# Shaping a nanobody against a Pcc1-like subunit

The target is the Pcc1-like subunit of the KEOPS complex from Methanosalsum, or possibly one domain of it. Its site spans a helical surface and neighbouring β-strands. The binder is a 116-residue nanobody.

Target: MELTSRSIFEISDNSIARYIYDTLLPEIETPVSDRSNVMLFLEDNTLIMTVQSSDIISMRSALNTWLRLIAISYEIFNKLEADSALEI

Starting nanobody: EVQLVESGGGLVQAGGSLGLSCSASGLTFSRYYMGWYRQAPGKQREFVARIANAGYPHYADTVKGRFTISRDNAKNTVYLQMNSLKPEDTAVYYCSSQNVYFEQYWGQGTLVTVSS

Computed backbone of the complex, before any changes:
Amino acid sequence: MELTSRSIFEISDNSIARYIYDTLLPEIETPVSDRSNVMLFLEDNTLIMTVQSSDIISMRSALNTWLRLIAISYEIFNKLEADSALEI
Amino acid sequence: EVQLVESGGGLVQAGGSLGLSCSASGLTFSRYYMGWYRQAPGKQREFVARIANAGYPHYADTVKGRFTISRDNAKNTVYLQMNSLKPEDTAVYYCSSQNVYFEQYWGQGTLVTVSS
């Protein structure tokens, strides 16, 4: 493994950060490929994703996959919160 | 200096239970994944369980439903509760920690023997 990346997300709402963490961890813990490893860390409101891969192509693929899932999870949580606020 | 010290190993009858613990020092414990691996005589070290820094657990298929990993960040300690033990669970159990840079540290191991 020769390439490592670290993506840091400072999220203002701890509930969103926790939601993303809890939602993605089961997916990350399932082996995706022998060419890359992914870990996800949560410190208060800070979500840290680390990727280790054997080459730049695998790194790009892993980043595209996981960054997209983070963004989707963020959007889903915000939609649910907005809908709940409108109901009351 | 990072130090991981396992305890709780011993001899237990098949079907019994045993709790392991691992005390960590020289690290910011809440920033680490903690885990357990085991090595039976003549075999390669194999994954048992891992717990993410904020508490999400993951288990090897061979131990799901029988083993429970947990952590106490205030005590810098990770635990492995082993129930319904089988002779196949006999091994040296190693505590492991891993940080955001994929740096991994190991304890010296504790022997678990499950007799029939």

Numbering runs sequentially along each chain rather than following an antibody scheme. Structures and binding outcomes here are all computed, not measured. Each round modifies the best design so far, called the reference, and is compared with it.

## Round 1: p.Tyr33Lys

This CDR1 substitution makes predicted binding much weaker. Binder Tyr33 rests against target Met39, Leu40 and Phe41 and hydrogen-bonds to the Leu40 backbone. The variant has no reliable pose; a flexible, charged lysine probably replaces the ring poorly on this nonpolar patch.

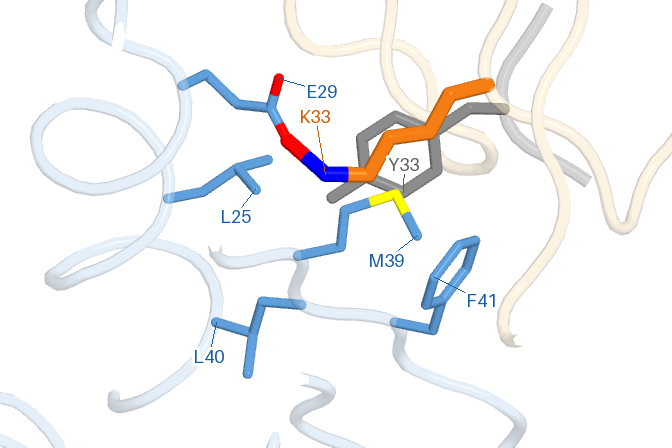
The p.Tyr33Lys substitution near target Met39, Leu40 and Phe41, with the old side chain gray, the new one orange and target residues blue. Only one of the repeated predictions is pictured each time, with dashes for its possible hydrogen bonds; the text goes by what most predictions agree on, which may be fewer bonds.

## Round 2: p.His58Tyr

Predicted affinity is essentially unchanged. In CDR2, tyrosine keeps histidine's contact with target Glu29 and adds a hydrogen bond to its backbone. The extra bond brings no evident gain, and the reference keeps His58.

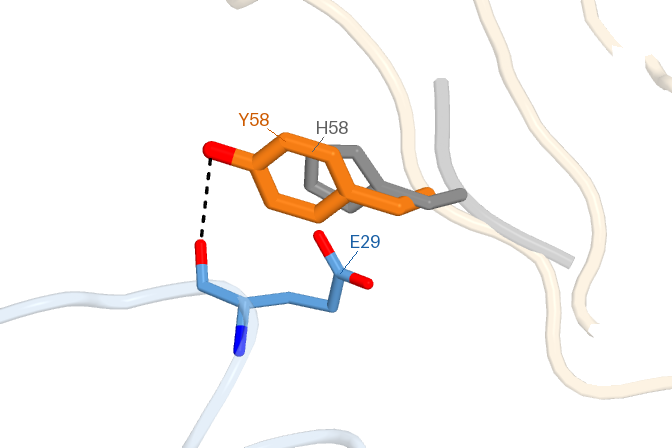
The p.His58Tyr substitution beside target Glu29.

## Round 3: p.Tyr33Arg and p.Ala54Ser

The variant is a poorer predicted binder. It loses the Tyr33 ring and adds polarity at Ala54, which nestles against target Tyr21 and Leu42. Either change could disturb nonpolar packing, but no dependable pose emerges to distinguish them.

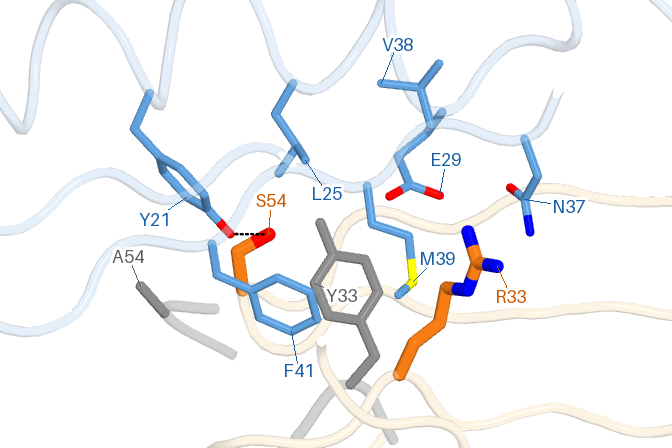
The p.Tyr33Arg and p.Ala54Ser substitutions with target Tyr21, Met39 and Phe41.

## Round 4: p.Arg31Tyr and p.Asn53Val

This pair comes out behind in the prediction. In the reference, Arg31 forms a salt bridge with target Glu43, while Asn53 hydrogen-bonds to target Tyr21 and the Leu42 backbone. Tyrosine lacks the charge and valine the polar side chain, so either may contribute. The new pose is uncertain.

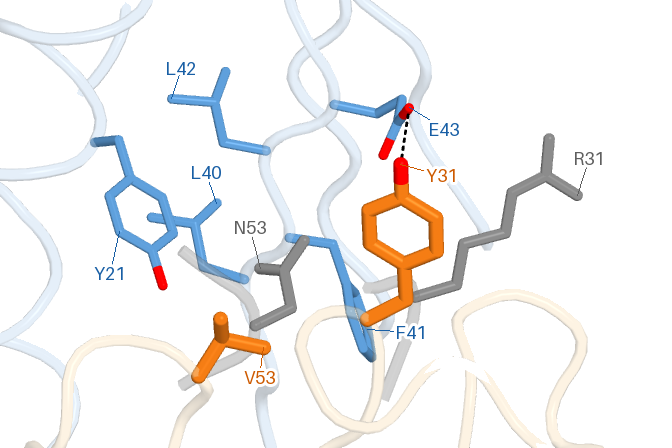
The p.Arg31Tyr and p.Asn53Val substitutions near target Tyr21, Leu42 and Glu43.

## Round 5: p.Phe102Trp

Predicted binding is stronger, and this CDR3 variant becomes the reference. Tryptophan retains phenylalanine's contacts with target Thr4, Met39, Thr50, Val51 and Gln52, reaches Asn37 and Val38, and hydrogen-bonds to Thr50. The backbone of binder Val100 also bonds to Thr50. The larger ring and its NH donor plausibly outweigh hydrogen bonds lost from binder Ala54 to target Arg18 and from binder Tyr101 to target Arg6.

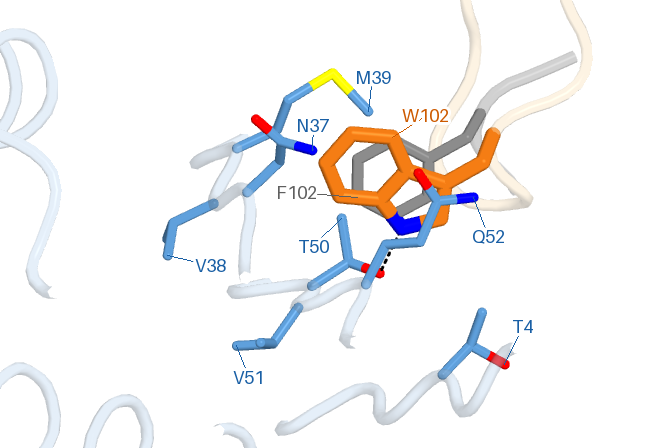
The p.Phe102Trp substitution among target Thr4, Asn37, Met39, Thr50 and Gln52.

## Round 6: p.Arg31Pro and p.Ala54Pro

The variant is predicted to bind far more weakly and has no trustworthy pose. Position 31 gives up the charge that pairs with target Glu43. Ala54 hydrogen-bonds to target Tyr21 through its backbone, which proline stiffens and deprives of an NH. Either proline could distort its loop.

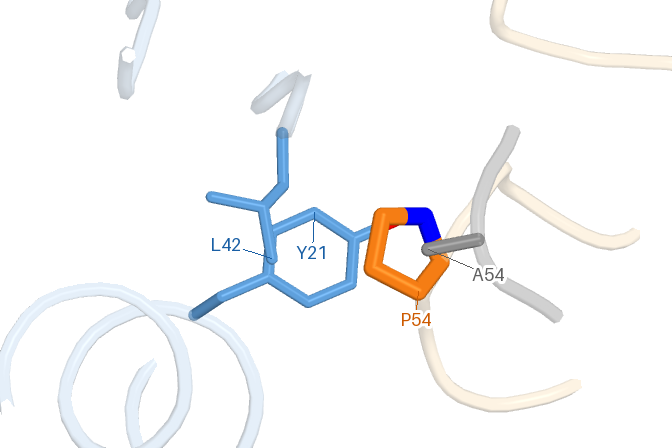
The p.Ala54Pro substitution, laid onto the earlier design's pose, beside target Tyr21 and Leu42.

## Round 7: p.Asn53His

Predicted affinity is much lower, and the binder cannot be placed with confidence. Asn53 lies against target Phe41 while bonding to Tyr21 and the Leu42 backbone. Histidine can also form hydrogen bonds, so the result suggests that asparagine's size and geometry matter beyond its polarity.

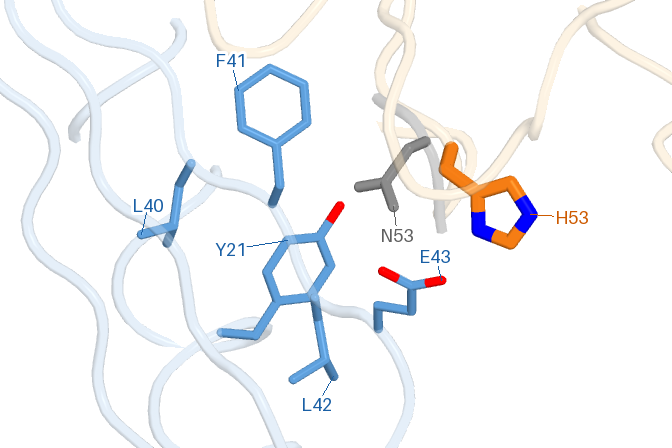
The p.Asn53His substitution among target Tyr21, Phe41 and Leu42.

## Round 8: p.Arg31Lys and p.Arg50Tyr

Together these give a better predicted binder, the new reference. Lys31 still touches target Glu43, but without arginine's salt bridge. In CDR2, Tyr50 gives up the salt bridge to target Glu29 and only grazes Ile28. These contacts do not explain the gain, though they suggest that the salt bridges are dispensable.

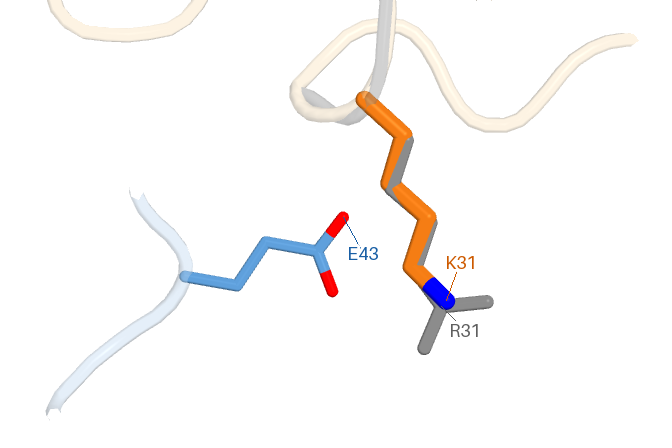
The p.Arg31Lys substitution beside target Glu43.

## Round 9: p.Tyr50Gln and p.His58Arg

Predicted binding is weaker. Gln50 makes no lasting target contact, and Arg58 leans on target Glu29 as histidine does, forming no salt bridge despite its charge. The contacts change too little to account for the decline, and the reference stands.

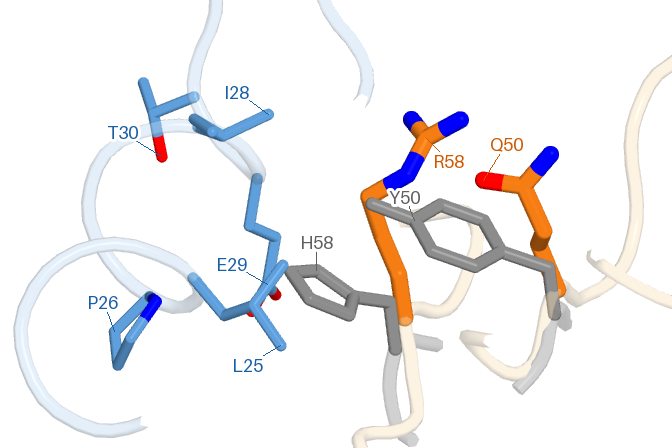
The p.Tyr50Gln and p.His58Arg substitutions near target Ile28 and Glu29.

## Round 10: p.Trp102Phe

The reversion comes out behind in the prediction. Phenylalanine touches target Ser5 but loses Asn37, Val38, Met39 and the hydrogen bond to Thr50. The Val100 backbone also releases target Thr50, and binder His58 shifts from target Glu29 to Ile28. Tryptophan thus appears to help seat its neighbours, and it stays.

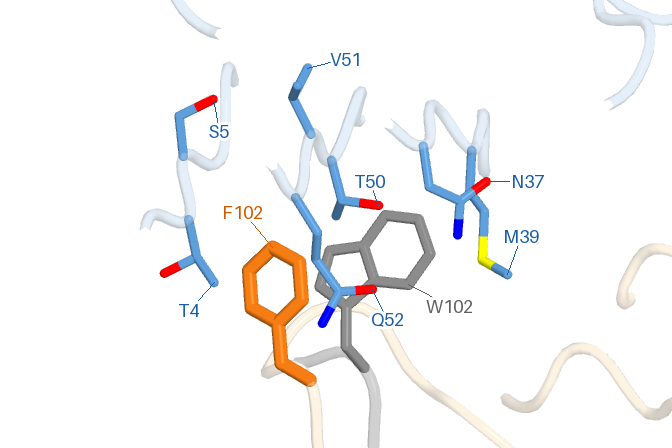
The p.Trp102Phe substitution with target Thr4, Ser5, Met39 and Thr50.

## Round 11: p.Gln98Ile and p.Val100Asn

With these CDR3 substitutions, predicted affinity is higher, and both enter the reference. Ile98 keeps glutamine's contact with target Met39, offering it a nonpolar partner. Asn100 loses valine's contact with target Arg6 but retains Phe41, Ile48 and the backbone bond to Thr50. In CDR2, Asn53 gains a backbone bond to target Tyr21, and Ala54 meets target Leu42 again. The overall fit may improve, but neither substitution can be credited alone.

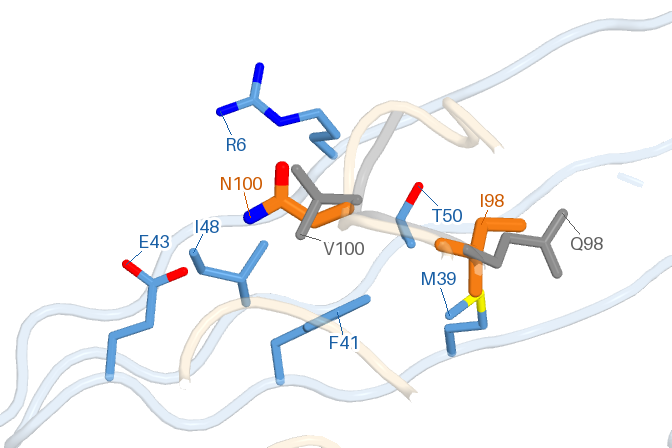
The p.Gln98Ile and p.Val100Asn substitutions near target Met39, Phe41, Ile48 and Thr50.

## Round 12: p.Tyr33Phe and p.Asn99Val

The result is a much poorer predicted binder with no settled pose. Phenylalanine keeps the ring of Tyr33 but lacks a hydroxyl to bond with the target Leu40 backbone. Asn99 only brushes target Met39 and Phe41. The missing hydroxyl is a plausible cause, although valine could also reshape CDR3.

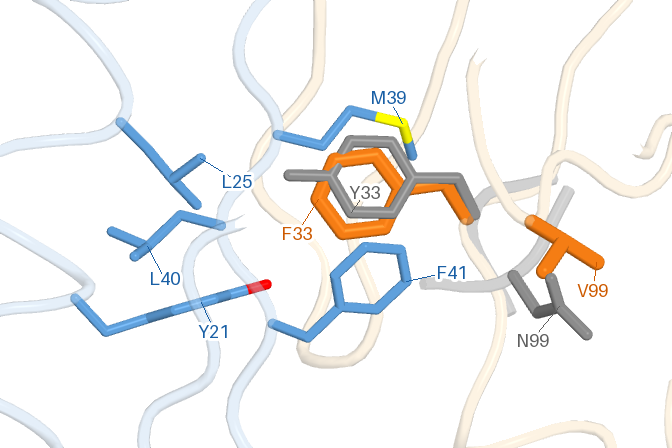
The p.Tyr33Phe and p.Asn99Val substitutions, laid onto the earlier design's pose, near target Met39, Leu40 and Phe41.

## Round 13: p.Trp102Phe

On the updated reference, this reversion is again predicted to bind more weakly. Phenylalanine keeps target Met39 this time but loses Asn37 and the Thr50 hydrogen bond. Backbone bonds from binder Asn100 to target Thr50 and from binder Asn53 to target Tyr21 also disappear, supporting a wider anchoring role for tryptophan.

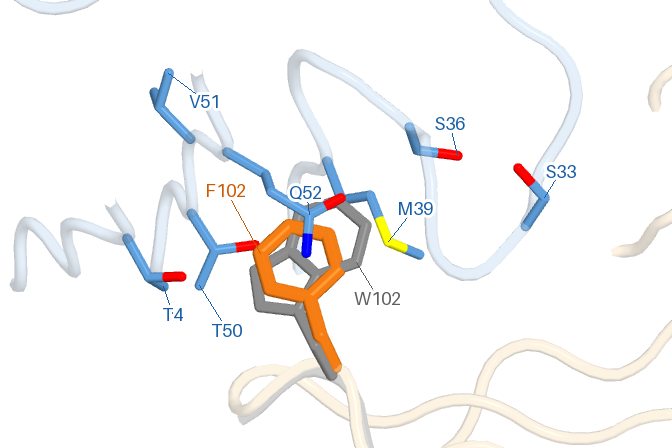
The p.Trp102Phe substitution with target Thr4, Met39, Thr50 and Gln52.

## Round 14: p.Tyr50Val and p.Asn100Met

Predicted affinity is lower. Neither residue at position 50 holds a steady target contact. Met100 keeps asparagine's contacts and adds target Arg6, yet binder Lys31 leaves target Glu43, and binder Asn53 loses bonds to target Tyr21 and Leu42. Either substitution may shift the binder at the expense of these other loops.

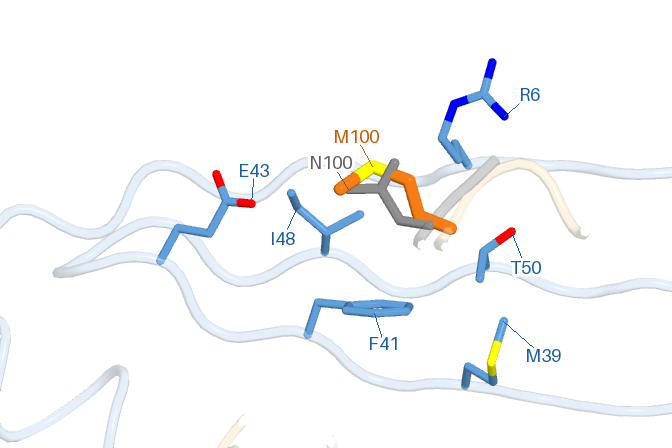
The p.Asn100Met substitution among target Arg6, Phe41, Ile48 and Thr50.

## Round 15: p.Asn100Gly and p.Tyr101His

The variant comes out far behind in the prediction. Gly100 scarcely meets target Phe41, Ile48 and Thr50. His101 hydrogen-bonds to target Arg6 and Glu43 but loses tyrosine's packing against Arg6. Binder Tyr33 and Asn53 also shed contacts, though Tyr50 gains a bond to target Asn37. The new polar contacts apparently cannot offset the lost packing.

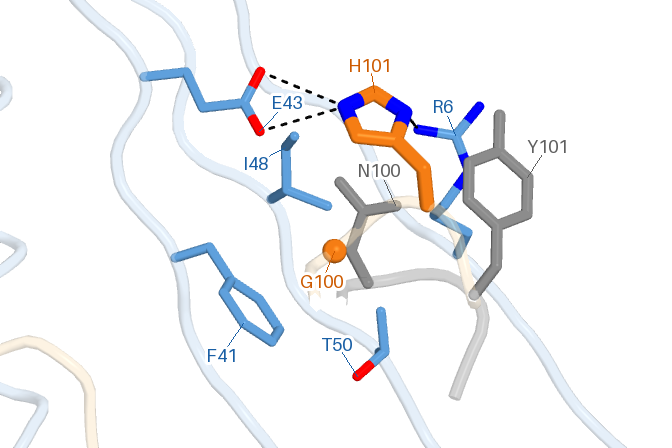
The p.Asn100Gly and p.Tyr101His substitutions near target Arg6, Phe41, Glu43 and Thr50.

## Round 16: p.Tyr50Lys and p.Asn53Arg

Predicted binding is much weaker, with no credible pose. Tyr50 has no stable target contact to lose, whereas Asn53 bridges target Tyr21 and Leu42. A long, charged arginine probably fits there poorly, consistent with round 7, although lysine may contribute.

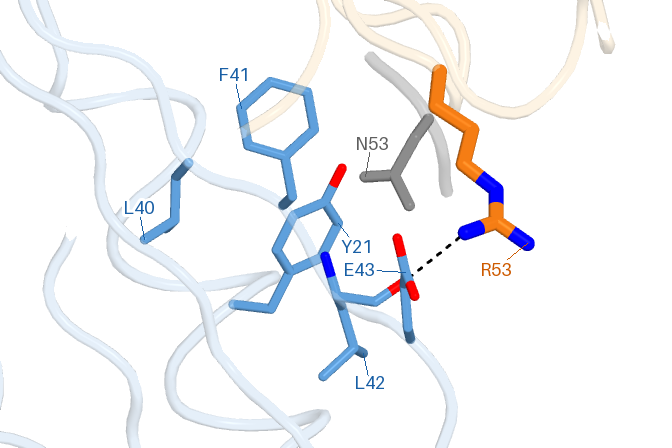
The p.Asn53Arg substitution among target Tyr21, Phe41 and Leu42.

## Round 17: p.Tyr33Leu and p.Trp102Phe

This combination is a far poorer predicted binder, and its pose is unresolved. Both replacements are nonpolar, but their side chains cannot hydrogen-bond to target Leu40 or Thr50 as Tyr33 and Trp102 do. Phe102 alone already lowers predicted affinity, and leucine probably compounds the loss.

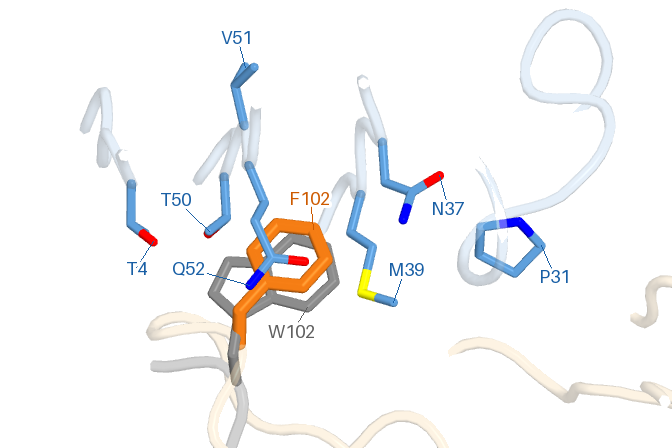
The p.Trp102Phe substitution with target Thr4, Asn37, Met39 and Thr50.

## The resulting design

The best design is the reference from round 11, carrying p.Arg31Lys, p.Arg50Tyr, p.Gln98Ile, p.Val100Asn and p.Phe102Trp. It is predicted to bind far more tightly than the starting nanobody, with moderate confidence in the modelled interface.

Final nanobody: EVQLVESGGGLVQAGGSLGLSCSASGLTFSKYYMGWYRQAPGKQREFVAYIANAGYPHYADTVKGRFTISRDNAKNTVYLQMNSLKPEDTAVYYCSSINNYWEQYWGQGTLVTVSS

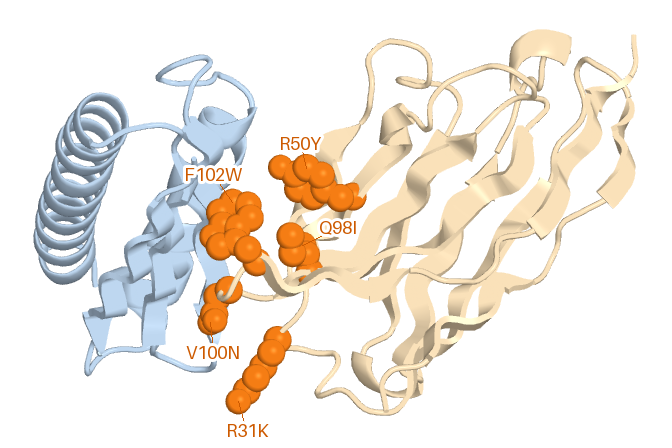
The whole final complex, with the target pale blue, the binder pale orange and side chains that differ from the start as orange spheres.

## What this target wants from a binder

The predictions favor side chains that combine close packing with a well-placed hydrogen bond. Binder Trp102 is the clearest case, covering the strands around target Met39 and bonding to Thr50. Binder Tyr33 lies across target Met39 to Phe41 and bonds to the Leu40 backbone, while the compact amide of binder Asn53 links target Tyr21 and Leu42. Every variant replacing Tyr33 or Asn53 fares worse, though most carry another substitution.

Around this core, the predictions favor a small Ala54 against target Tyr21, an aromatic Tyr101 against target Arg6, and Ile98 with Asn100 against target Met39, Phe41 and Ile48, all on evidence from paired substitutions. Lys31 and Tyr50 are also favored as a pair, for unclear reasons, and position 58 accepts histidine or tyrosine.

The changes to avoid are lysine at binder position 33, bulkier side chains at 53 and phenylalanine at 102. The combinations placing proline at 31 and 54, or glycine at 100 with histidine at 101, are also disfavored. Salt bridges to target Glu29 and Glu43 appear optional, and an added hydrogen bond does not by itself ensure higher predicted affinity.